The target is a bacterial acyltransferase, possibly just one domain of it. The site spans strands and loops, combining a patch of small and hydrophobic residues with a polar, positively charged stretch. The binder is a nanobody, and both chains are numbered sequentially, with no antibody numbering scheme. All structures and outcomes here are model predictions, untested by experiment.

Target sequence: MCWQPITSKGDIVIEDDVWLGVGAIVLDGVTIGRGAVIGAGAVVTESIPAYAIAVGAPARVVGHRRQQIER

Starting nanobody, the first lead: QVQLVESGGGSVQAGGSLRLSCAASGSTSGIVAMAWFRQAPGKGREGVAVILSDGSYKDAVKGRFTISQDNAKNTLYLQMNSLKPEDTAMYYCAAEVLRRDGDDDQYFTLGQYWGQGTQVTVSS

Co-folded model of the target and the binder:
């Protein structure tokens, strides 16, 4: 269920394997790191580290996923 | 484990209103968001509205639908106004749940739970 917002001015960076929940909004100037999970309805106002789980409006990091290597 | 049961669906004439309910039970303390989705025949499931545990919300149907929840945050509602035939779909309640992944308090998963759905049919 990967959903990307409509980019506004080219300042949004979403790295590989990012999961965006339904209704998530990402503001200009934000980088969402590899493997991050953004919860439904979250409003991302600051960059999110790789593999972080961020929820809420404004989004807060509430934890991290374990990095799983699949073959 | 979270259980979700939808109710309030049915048939209504275009222009009418319906109010859907979703009762949440089980291990509900980890819920960080709840949402309504819908799936029309031959189409994929799409998001309709989302509410966060702090009560802030977003709707996706041009101001006609309003998501809300009760004070205990264990019943989710969708008020559907000015219904159109294109709103005909199976409506699903969903919850996003944050759970610990193992013994370490910094590793988590964010999972989704779904109800069985309630049918809404809008006739012209």
């Amino acid at each position: 269920m990967c959903w990307q917002p409509i980019t506004s001015k080219g300042d949004i960076v979403i790295e590989d394997d990012v999961w965006l929940g339904v209704g998530a909004i990402v503001l200009d100037g934000v980088t969402i790191g590899r493997g991050a999970v953004i919860g439904a309805g979250a409003v991302v106002t600051e960059s999110i580290p790789a593999y972080a789980i961020a929820v809420g409006a404004p989004a807060r990091v509430v934890g991290h996923r374990r990095q799983q290597i699949e073959r | 484990q979270v259980q979700l049961v939808e109710s309030g669906g049915g048939s209504v004439q275009a222009g009418g209103s319906l109010r859907l309910s979703c009762a949440a039970s089980g291990s509900t303390s980890g819920i960080v968001a709840m949402a309504w989705f819908r799936q029309a025949p031959g189409k994929g499931r799409e998001g309709v509205a989302v509410i966060l545990s702090d009560g802030s919300y977003k709707d996706a149907v041009k101001g006609r639908f309003t998501i809300s929840q009760d004070n205990a945050k264990n019943t989710l509602y969708l008020q559907m106004n000015s219904l159109k035939p294109e709103d005909t779909a199976m409506y699903y309640c969903a919850a996003e749940v944050l759970r610990r992944d193992g013994d370490d308090d910094q590793y988590f998963t964010l999972g989704q739970y779904w109800g069985q759905g309630t049918q809404v049919t809008v006739s012209s």

Every change is to the nanobody, and each mutant is built from and compared with the current lead.

## Positions 33, 56 and 106

What do A33→P, S56→E and Q106→R do together? A33 grazes the target's A40, S56 has no steady partner, and Q106 shares a backbone hydrogen bond with the target's H64.

Predicted affinity decreases sharply. The model cannot place this mutant reliably, so the cause is unclear, although proline may distort CDR1.

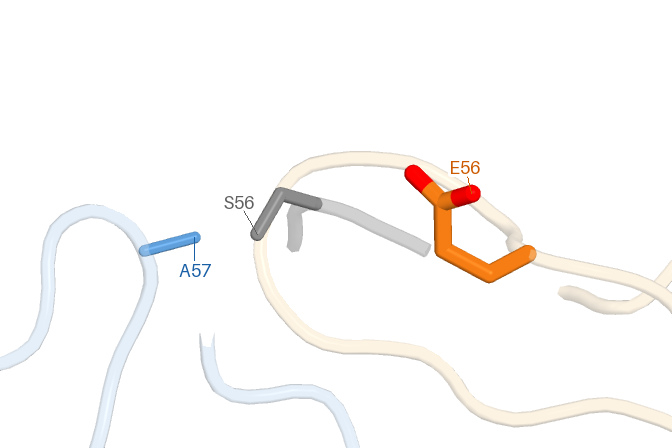
S56→E near the target's A57, overlaid on the lead's pose, with the old side chain gray, the new one orange and the target blue. Here and below, any dashes link polar atoms that lie close in one sampled model; only those that persist from model to model count as bonds in the text.

## Across the three CDRs

How does a mutant with A33→I, L52→M, E96→R and F108→L fare? On the target, A33 brushes A40, L52 covers G41, G56 and A57, E96 lies against G39 and hydrogen-bonds to A40's backbone, and F108 rests on G63 and pairs backbones with H64.

It is far less likely to bind, by the model, and no dependable pose emerges. Reversing the charge at 96 is one suspect among four.

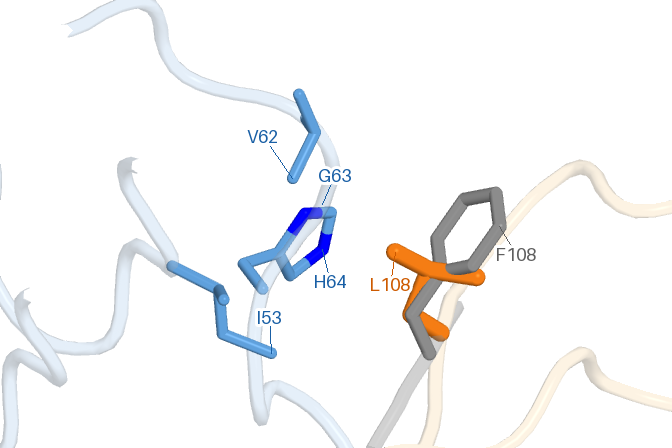
F108→L beside the target's I53, V62, G63 and H64.

## Two threonines, two rings

What follows from V50→T, L52→T, Y107→W and L110→F? V50 and L52 cover the target's surface around G41, Y107 leans on its R65 and R66, and L110 on its V37 and I53.

Predicted affinity decreases, and the pose is uncertain. Threonines may cover the patch poorly, or the larger rings may not fit.

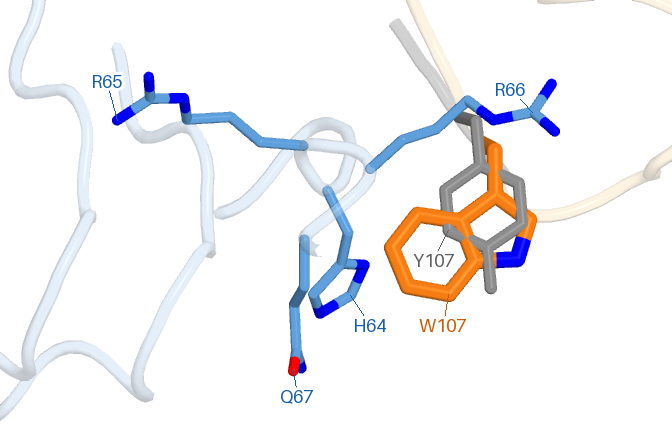
Y107→W with the target's H64, R65, R66 and Q67.

## A charge pair in CDR3

What about Q106→K with T109→E? Q106 has its backbone bond to the target's H64, while T109 only skims the target's I53.

Predicted affinity increases, and this mutant becomes the current lead. K106 now merely brushes H64, and E109 still skims I53. These contacts do not explain the gain, though an acid may suit the target's nearby arginines.

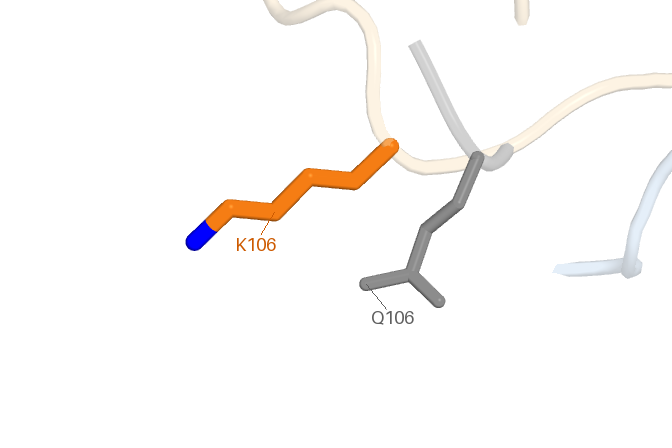
Q106→K, with no target residue close enough to draw.

## Three acidic residues

How do E96→P, D101→E and D104→H affect the lead? E96 hydrogen-bonds to the target's A40, D101 holds the target's R66 by a salt bridge and a backbone hydrogen bond, and D104 has no lasting contact.

The model rates binding much less likely and settles on no pose. Proline lacks glutamate's hydrogen-bonding side chain and restricts the backbone, which may contribute.

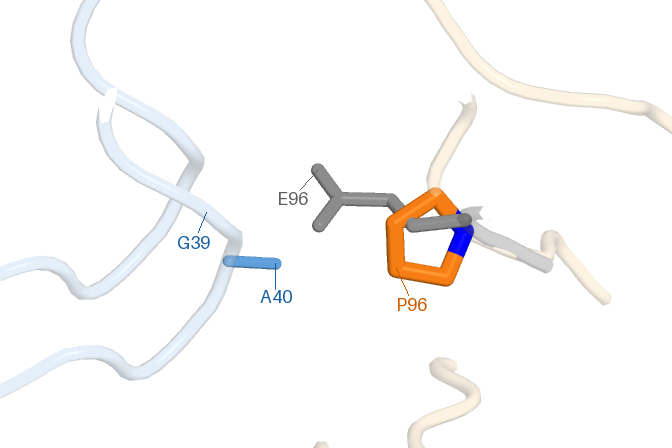
E96→P by the target's G39 and A40, overlaid on the lead's pose.

## The CDR3 leucines

What happens with A33→I, L98→F, K106→S and L110→V? A33 and K106 touch the target lightly, whereas L98 nestles against its I53 and V62, and L110 against its V37, I53 and V55.

There is a large decrease in predicted affinity, with no trustworthy placement. Enlarging one leucine and shortening the other could spoil their joint fit around I53.

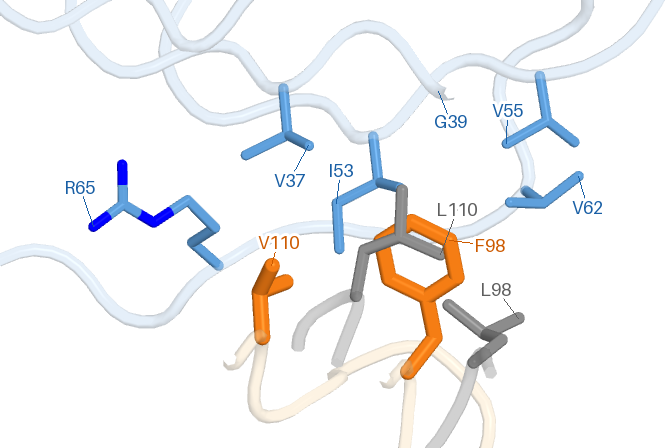
L110→V and L98→F among the target's V37, G39, I53, V55, V62 and R65.

## Positions 30, 111 and 112

Do G30→N, G111→V and Q112→M matter? None of the original residues contacts the target steadily.

By the model, the mutant is more likely to bind, and all three changes are kept. The new residues make no steady contact either, although the binder's K58 picks up contact with the target's I25. Replacing two flexible glycines might steady the loops.

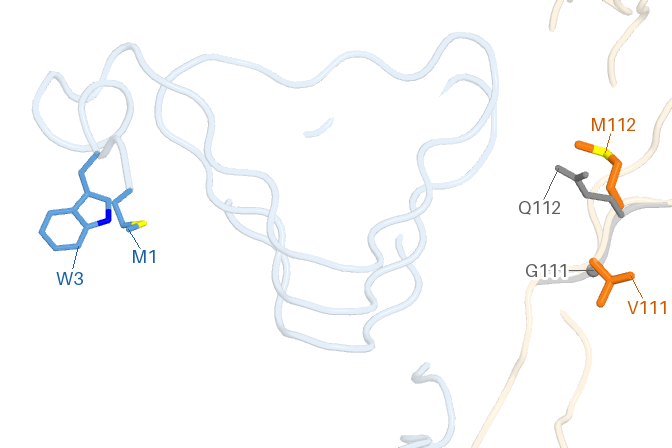
Q112→M and G111→V with the target's M1 and W3.

## Rings in CDR3

What comes of E96→H, D101→E, D104→Y and F108→Y? E96, D101 and F108 hydrogen-bond to the target's A40, R66 and H64 respectively, while D104 has no partner.

Predicted affinity decreases. H96 keeps the A40 bond and reaches the target's V55, and Y108 keeps the H64 bond, but E101 loses its hold on R66. The pose shifts, and the binder's L52 leaves the target's G41 and A57. Those losses probably outweigh the additions.

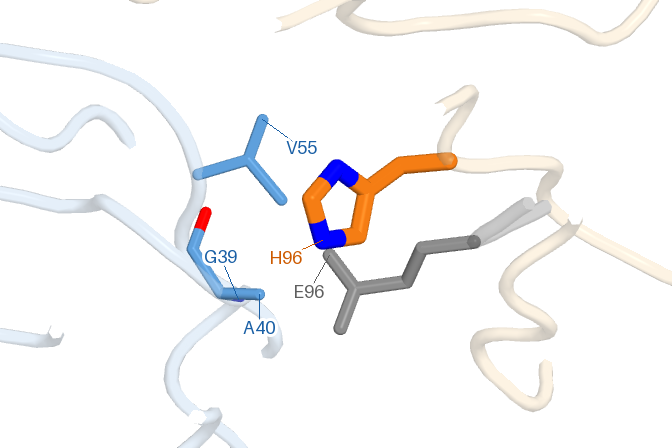
E96→H beside the target's G39, A40 and V55.

## Four contact residues

How does the lead respond to L52→F, Y107→N, F108→W and L110→I? On the target, L52 sits by G41, G56 and A57, Y107 by R65 and R66, F108 by G63 and H64, and L110 by V37, I53 and V55.

Binding becomes far less likely, by the model, and the pose is unresolved. Reshaping four contacts at once may disrupt the fit, but no single culprit can be named.

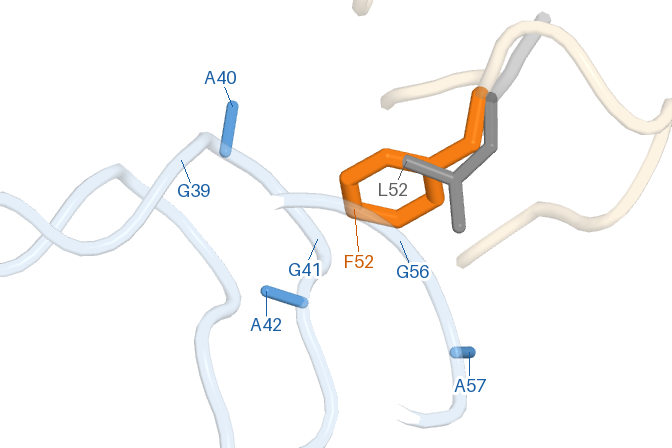
L52→F overlaid on the lead's pose, near the target's G39 through A42, G56 and A57.

## Pairs in CDR2 and CDR3

What is the effect of Y57→T, K58→R, R99→V and R100→P? Only K58 has a steady contact, with the target's I25.

Predicted affinity increases, making this the current lead. R58 hydrogen-bonds to the backbone of the target's G41, the other three stay unengaged, and the binder's L52 loses the target's A57. The new bond may help, as may shedding two positive charges near an arginine-bearing site, but their shares cannot be separated.

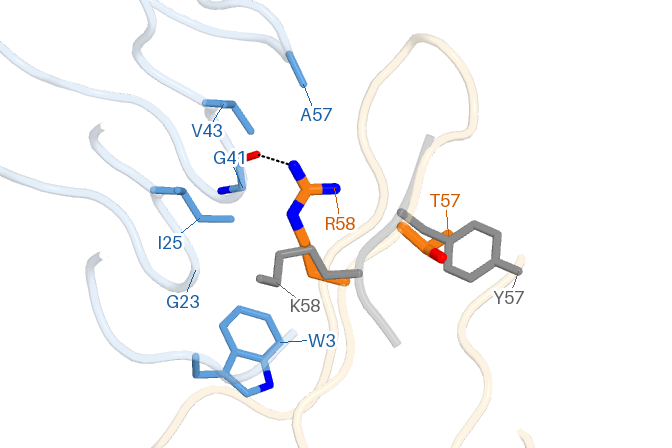
K58→R and Y57→T with the target's W3, G23, I25, G41, V43 and A57.

## Positions 59 and 107

Where do D59→F and Y107→P take the design? D59 has no steady partner, and Y107 lies along the target's R65 and R66.

The mutant is less likely to bind, by the model. F59 finds no partner and P107 reaches only R66, although the binder's L52 regains the target's A57. An aromatic ring plausibly covers two long arginines better than proline can.

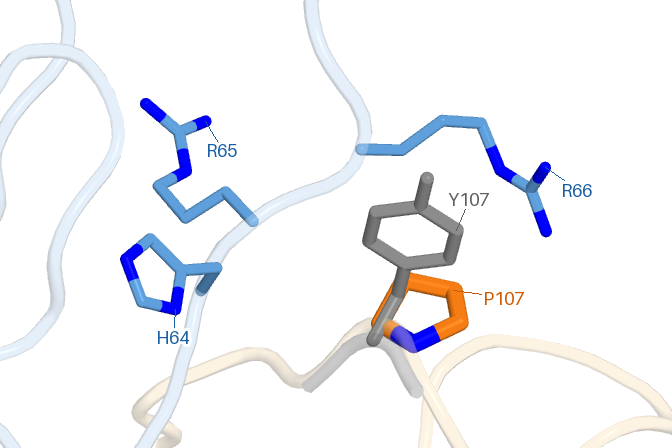
Y107→P next to the target's H64, R65 and R66.

## Positions 59 and 110

What if D59→E accompanies L110→Q? D59 is unengaged, while L110 sits against the target's V37 and I53.

Predicted affinity decreases. E59 stays unengaged, and Q110 trades I53 for the target's W19. Despite some gains elsewhere, the binder's V32, L98 and E109 lose the target's V55, V62 and R65, the last a salt bridge present in the lead. A polar amide probably suits this hydrophobic spot poorly.

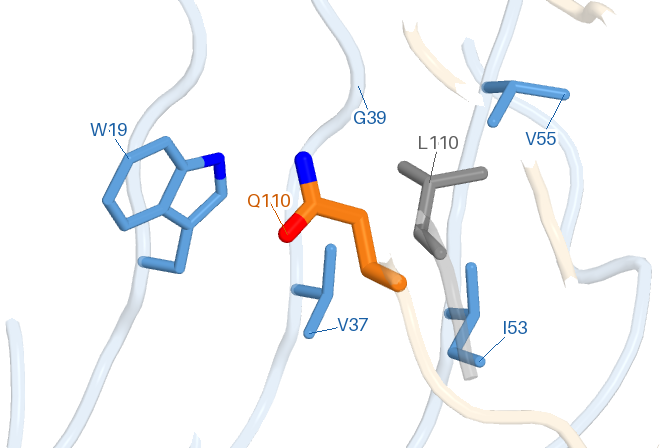
L110→Q among the target's W19, V37, G39, I53 and V55.

## CDR2 and a hydroxyl

How do L52→K, R58→G, D59→E and Y107→F play out? L52 covers the target's G41 and G56, R58 bonds to G41, D59 is free, and Y107 contacts the target's R65 and R66.

A steep decrease in predicted affinity follows. F107 keeps both arginines and K52 adds a bond to G41, but G58 and E59 hold nothing. Losing R58 or putting a charge on the nonpolar patch may be responsible.

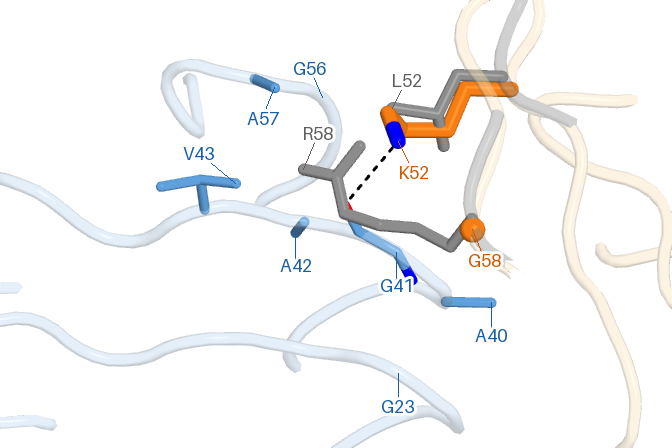
L52→K and R58→G with the target's G23, A40 through V43, G56 and A57.

## Nonpolar replacements

What results from L52→I, R58→L, D59→P and E109→L? L52 and R58 meet the target around G41, D59 has no partner, and E109 forms a salt bridge with the target's R65.

By the model, this mutant is much less likely to bind. I52 adds the target's A57, but L58 touches G41 without a hydrogen bond, L109 only grazes the target's I53, and P59 stays free. Extra nonpolar contact apparently cannot replace two polar links.

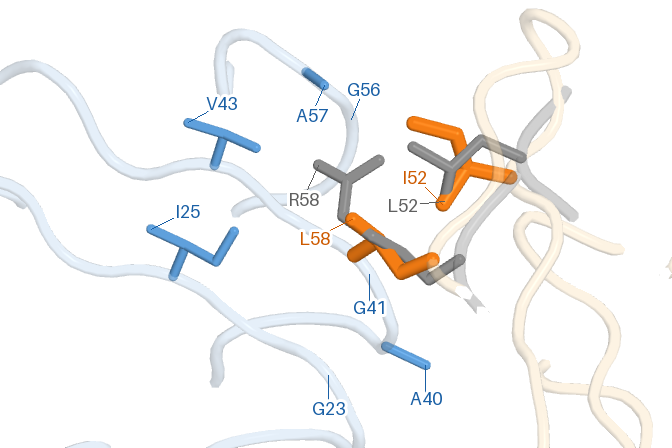
L52→I and R58→L near the target's G23, I25, A40, G41, V43, G56 and A57.

## An amide and three hydroxyls

How do D59→N, G102→S, F108→Y and L110→T perform? D59 is free, G102 skims the target's R66, F108 pairs backbones with its H64, and L110 contacts its V37 and I53.

Predicted affinity decreases greatly. Y108 and T110 keep those contacts, N59 brushes the target's W3, and S102 loses touch. The binder's L98 leaves the target's V62 and D101 loses its backbone bond to R66, suggesting that CDR3 sits less well.

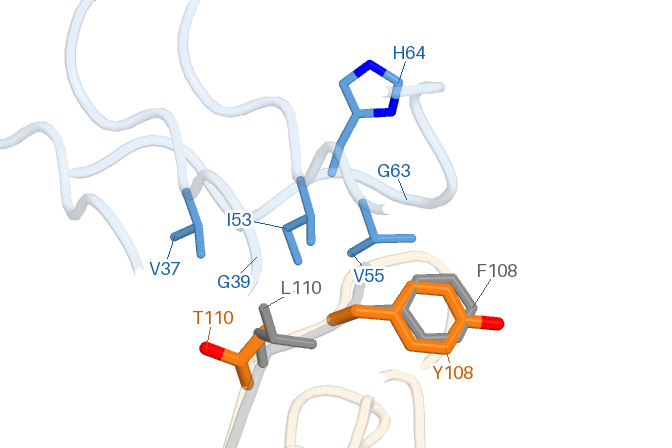
F108→Y and L110→T by the target's V37, G39, I53, V55, G63 and H64.

## Three aromatics and a proline

What do R58→W, K106→Y, F108→Y and L110→P bring? On the target, R58 bonds to G41, K106 brushes H64, F108 bonds to H64, and L110 touches V37 and I53.

The modelled chance of binding falls steeply. W58 moves to the target's V22 and G23, both tyrosines bond to H64, and P110 swaps I53 for the target's W19. The binder's L98 again loses the target's V62. The added contacts seem not to make up for those lost.

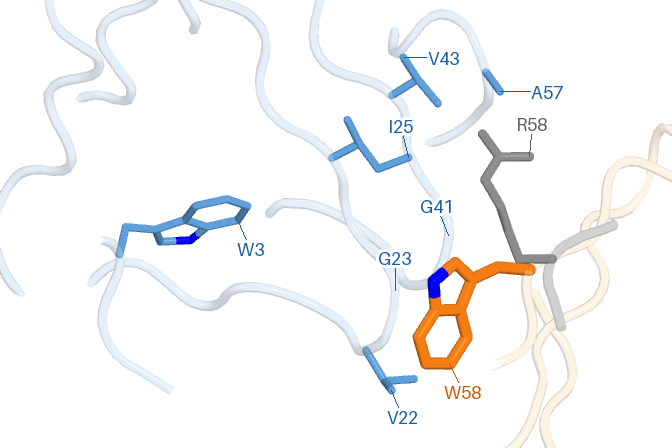
R58→W with the target's W3, V22, G23, I25, G41, V43 and A57.

## Moving leucines around

What happens under L52→R, D101→L, G102→L and L110→Q? L52 covers the target's G41 and G56, D101 grips its R66, G102 grazes that arginine, and L110 meets its V37 and I53.

Predicted affinity decreases markedly, and the model finds no reliable arrangement. Leucine cannot form D101's salt bridge, and two nonpolar contacts turn polar, so several causes are plausible.

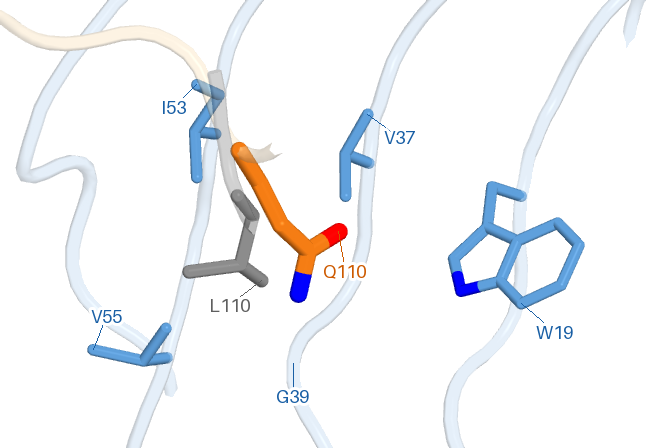
L110→Q near the target's W19, V37, G39, I53 and V55.

## Two glutamates and a tyrosine

How does the combination of E96→Y, Y107→N and E109→R do? E96 bonds to the target's A40, Y107 flanks its R65 and R66, and E109 pairs with R65.

It is far less likely to bind, by the model, with no clear pose. R109 might repel R65, though the other changes also disturb established contacts.

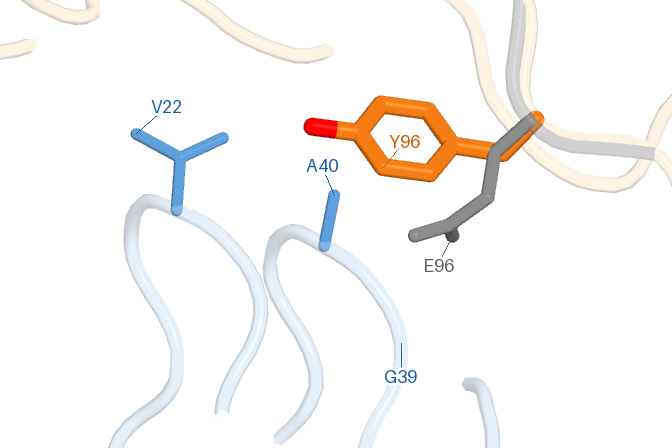
E96→Y overlaid on the lead's pose, by the target's V22, G39 and A40.

## Positions 58 and 110

What about R58→K with L110→P? R58 bonds to the backbone of the target's G41, and L110 rests on its V37 and I53.

Predicted affinity decreases. K58 preserves the bond, while P110 contacts the target's W19, V37 and R65 but leaves I53, and the binder's L98 loses the target's V62. Despite new hydrogen bonds elsewhere, the disturbed hydrophobic cluster makes proline the likelier cause.

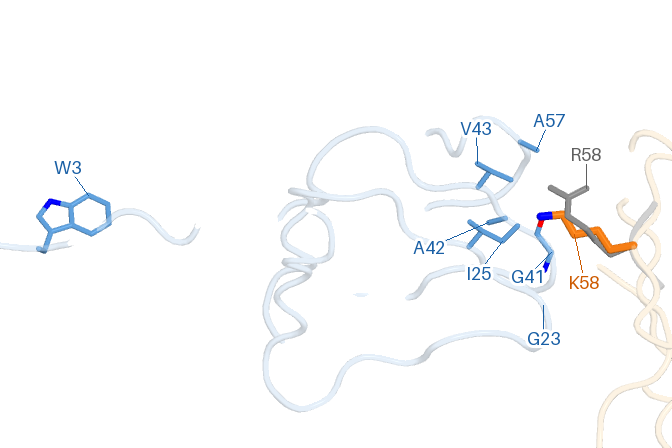
R58→K with the target's W3, G23, I25, G41, A42, V43 and A57.

## What the target wants

The best design is the tenth mutant, carrying G30→N, Y57→T, K58→R, R99→V, R100→P, Q106→K, T109→E, G111→V and Q112→M. Its predicted affinity is far above the starting design's, and its interface is modelled with moderate confidence.

Final sequence: QVQLVESGGGSVQAGGSLRLSCAASGSTSNIVAMAWFRQAPGKGREGVAVILSDGSTRDAVKGRFTISQDNAKNTLYLQMNSLKPEDTAMYYCAAEVLVPDGDDDKYFELVMYWGQGTQVTVSS

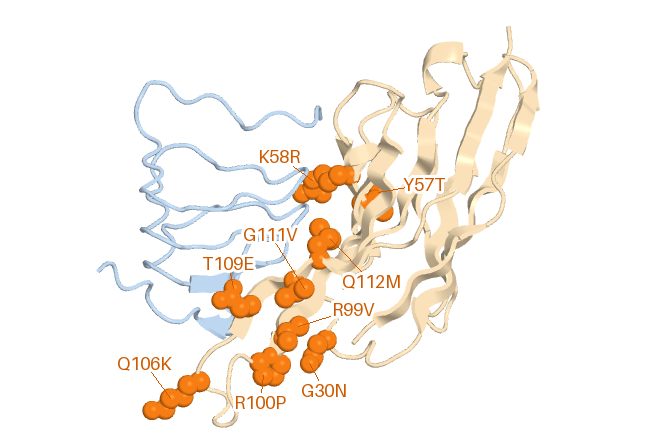
The final complex, with the target pale blue, the binder pale orange and side chains that differ from the start as orange spheres.

Because changes always come in groups, preferences at single positions are inferences. The predictions favor nonpolar cover for the target's hydrophobic patch: binder V32 on V55, F37 on V22, V50 on A40, L52 on G41 and G56, and leucines at 98 and 110 sharing I53 while reaching V62 and V37.

They also favor hydrogen bonds to the target's backbone, from the binder's E96 to A40, a long basic residue at 58 to G41, and F108's backbone to H64. The target's R65 and R66 appear to want acidic partners, binder E109 and D101, with an aromatic ring at 107 alongside.

The predictions argue against removing those acids or replacing the leucines at 52 and 110, whether with polar residues or other nonpolar shapes. Every favored mutant leaves these core residues alone and changes mostly positions with little direct contact.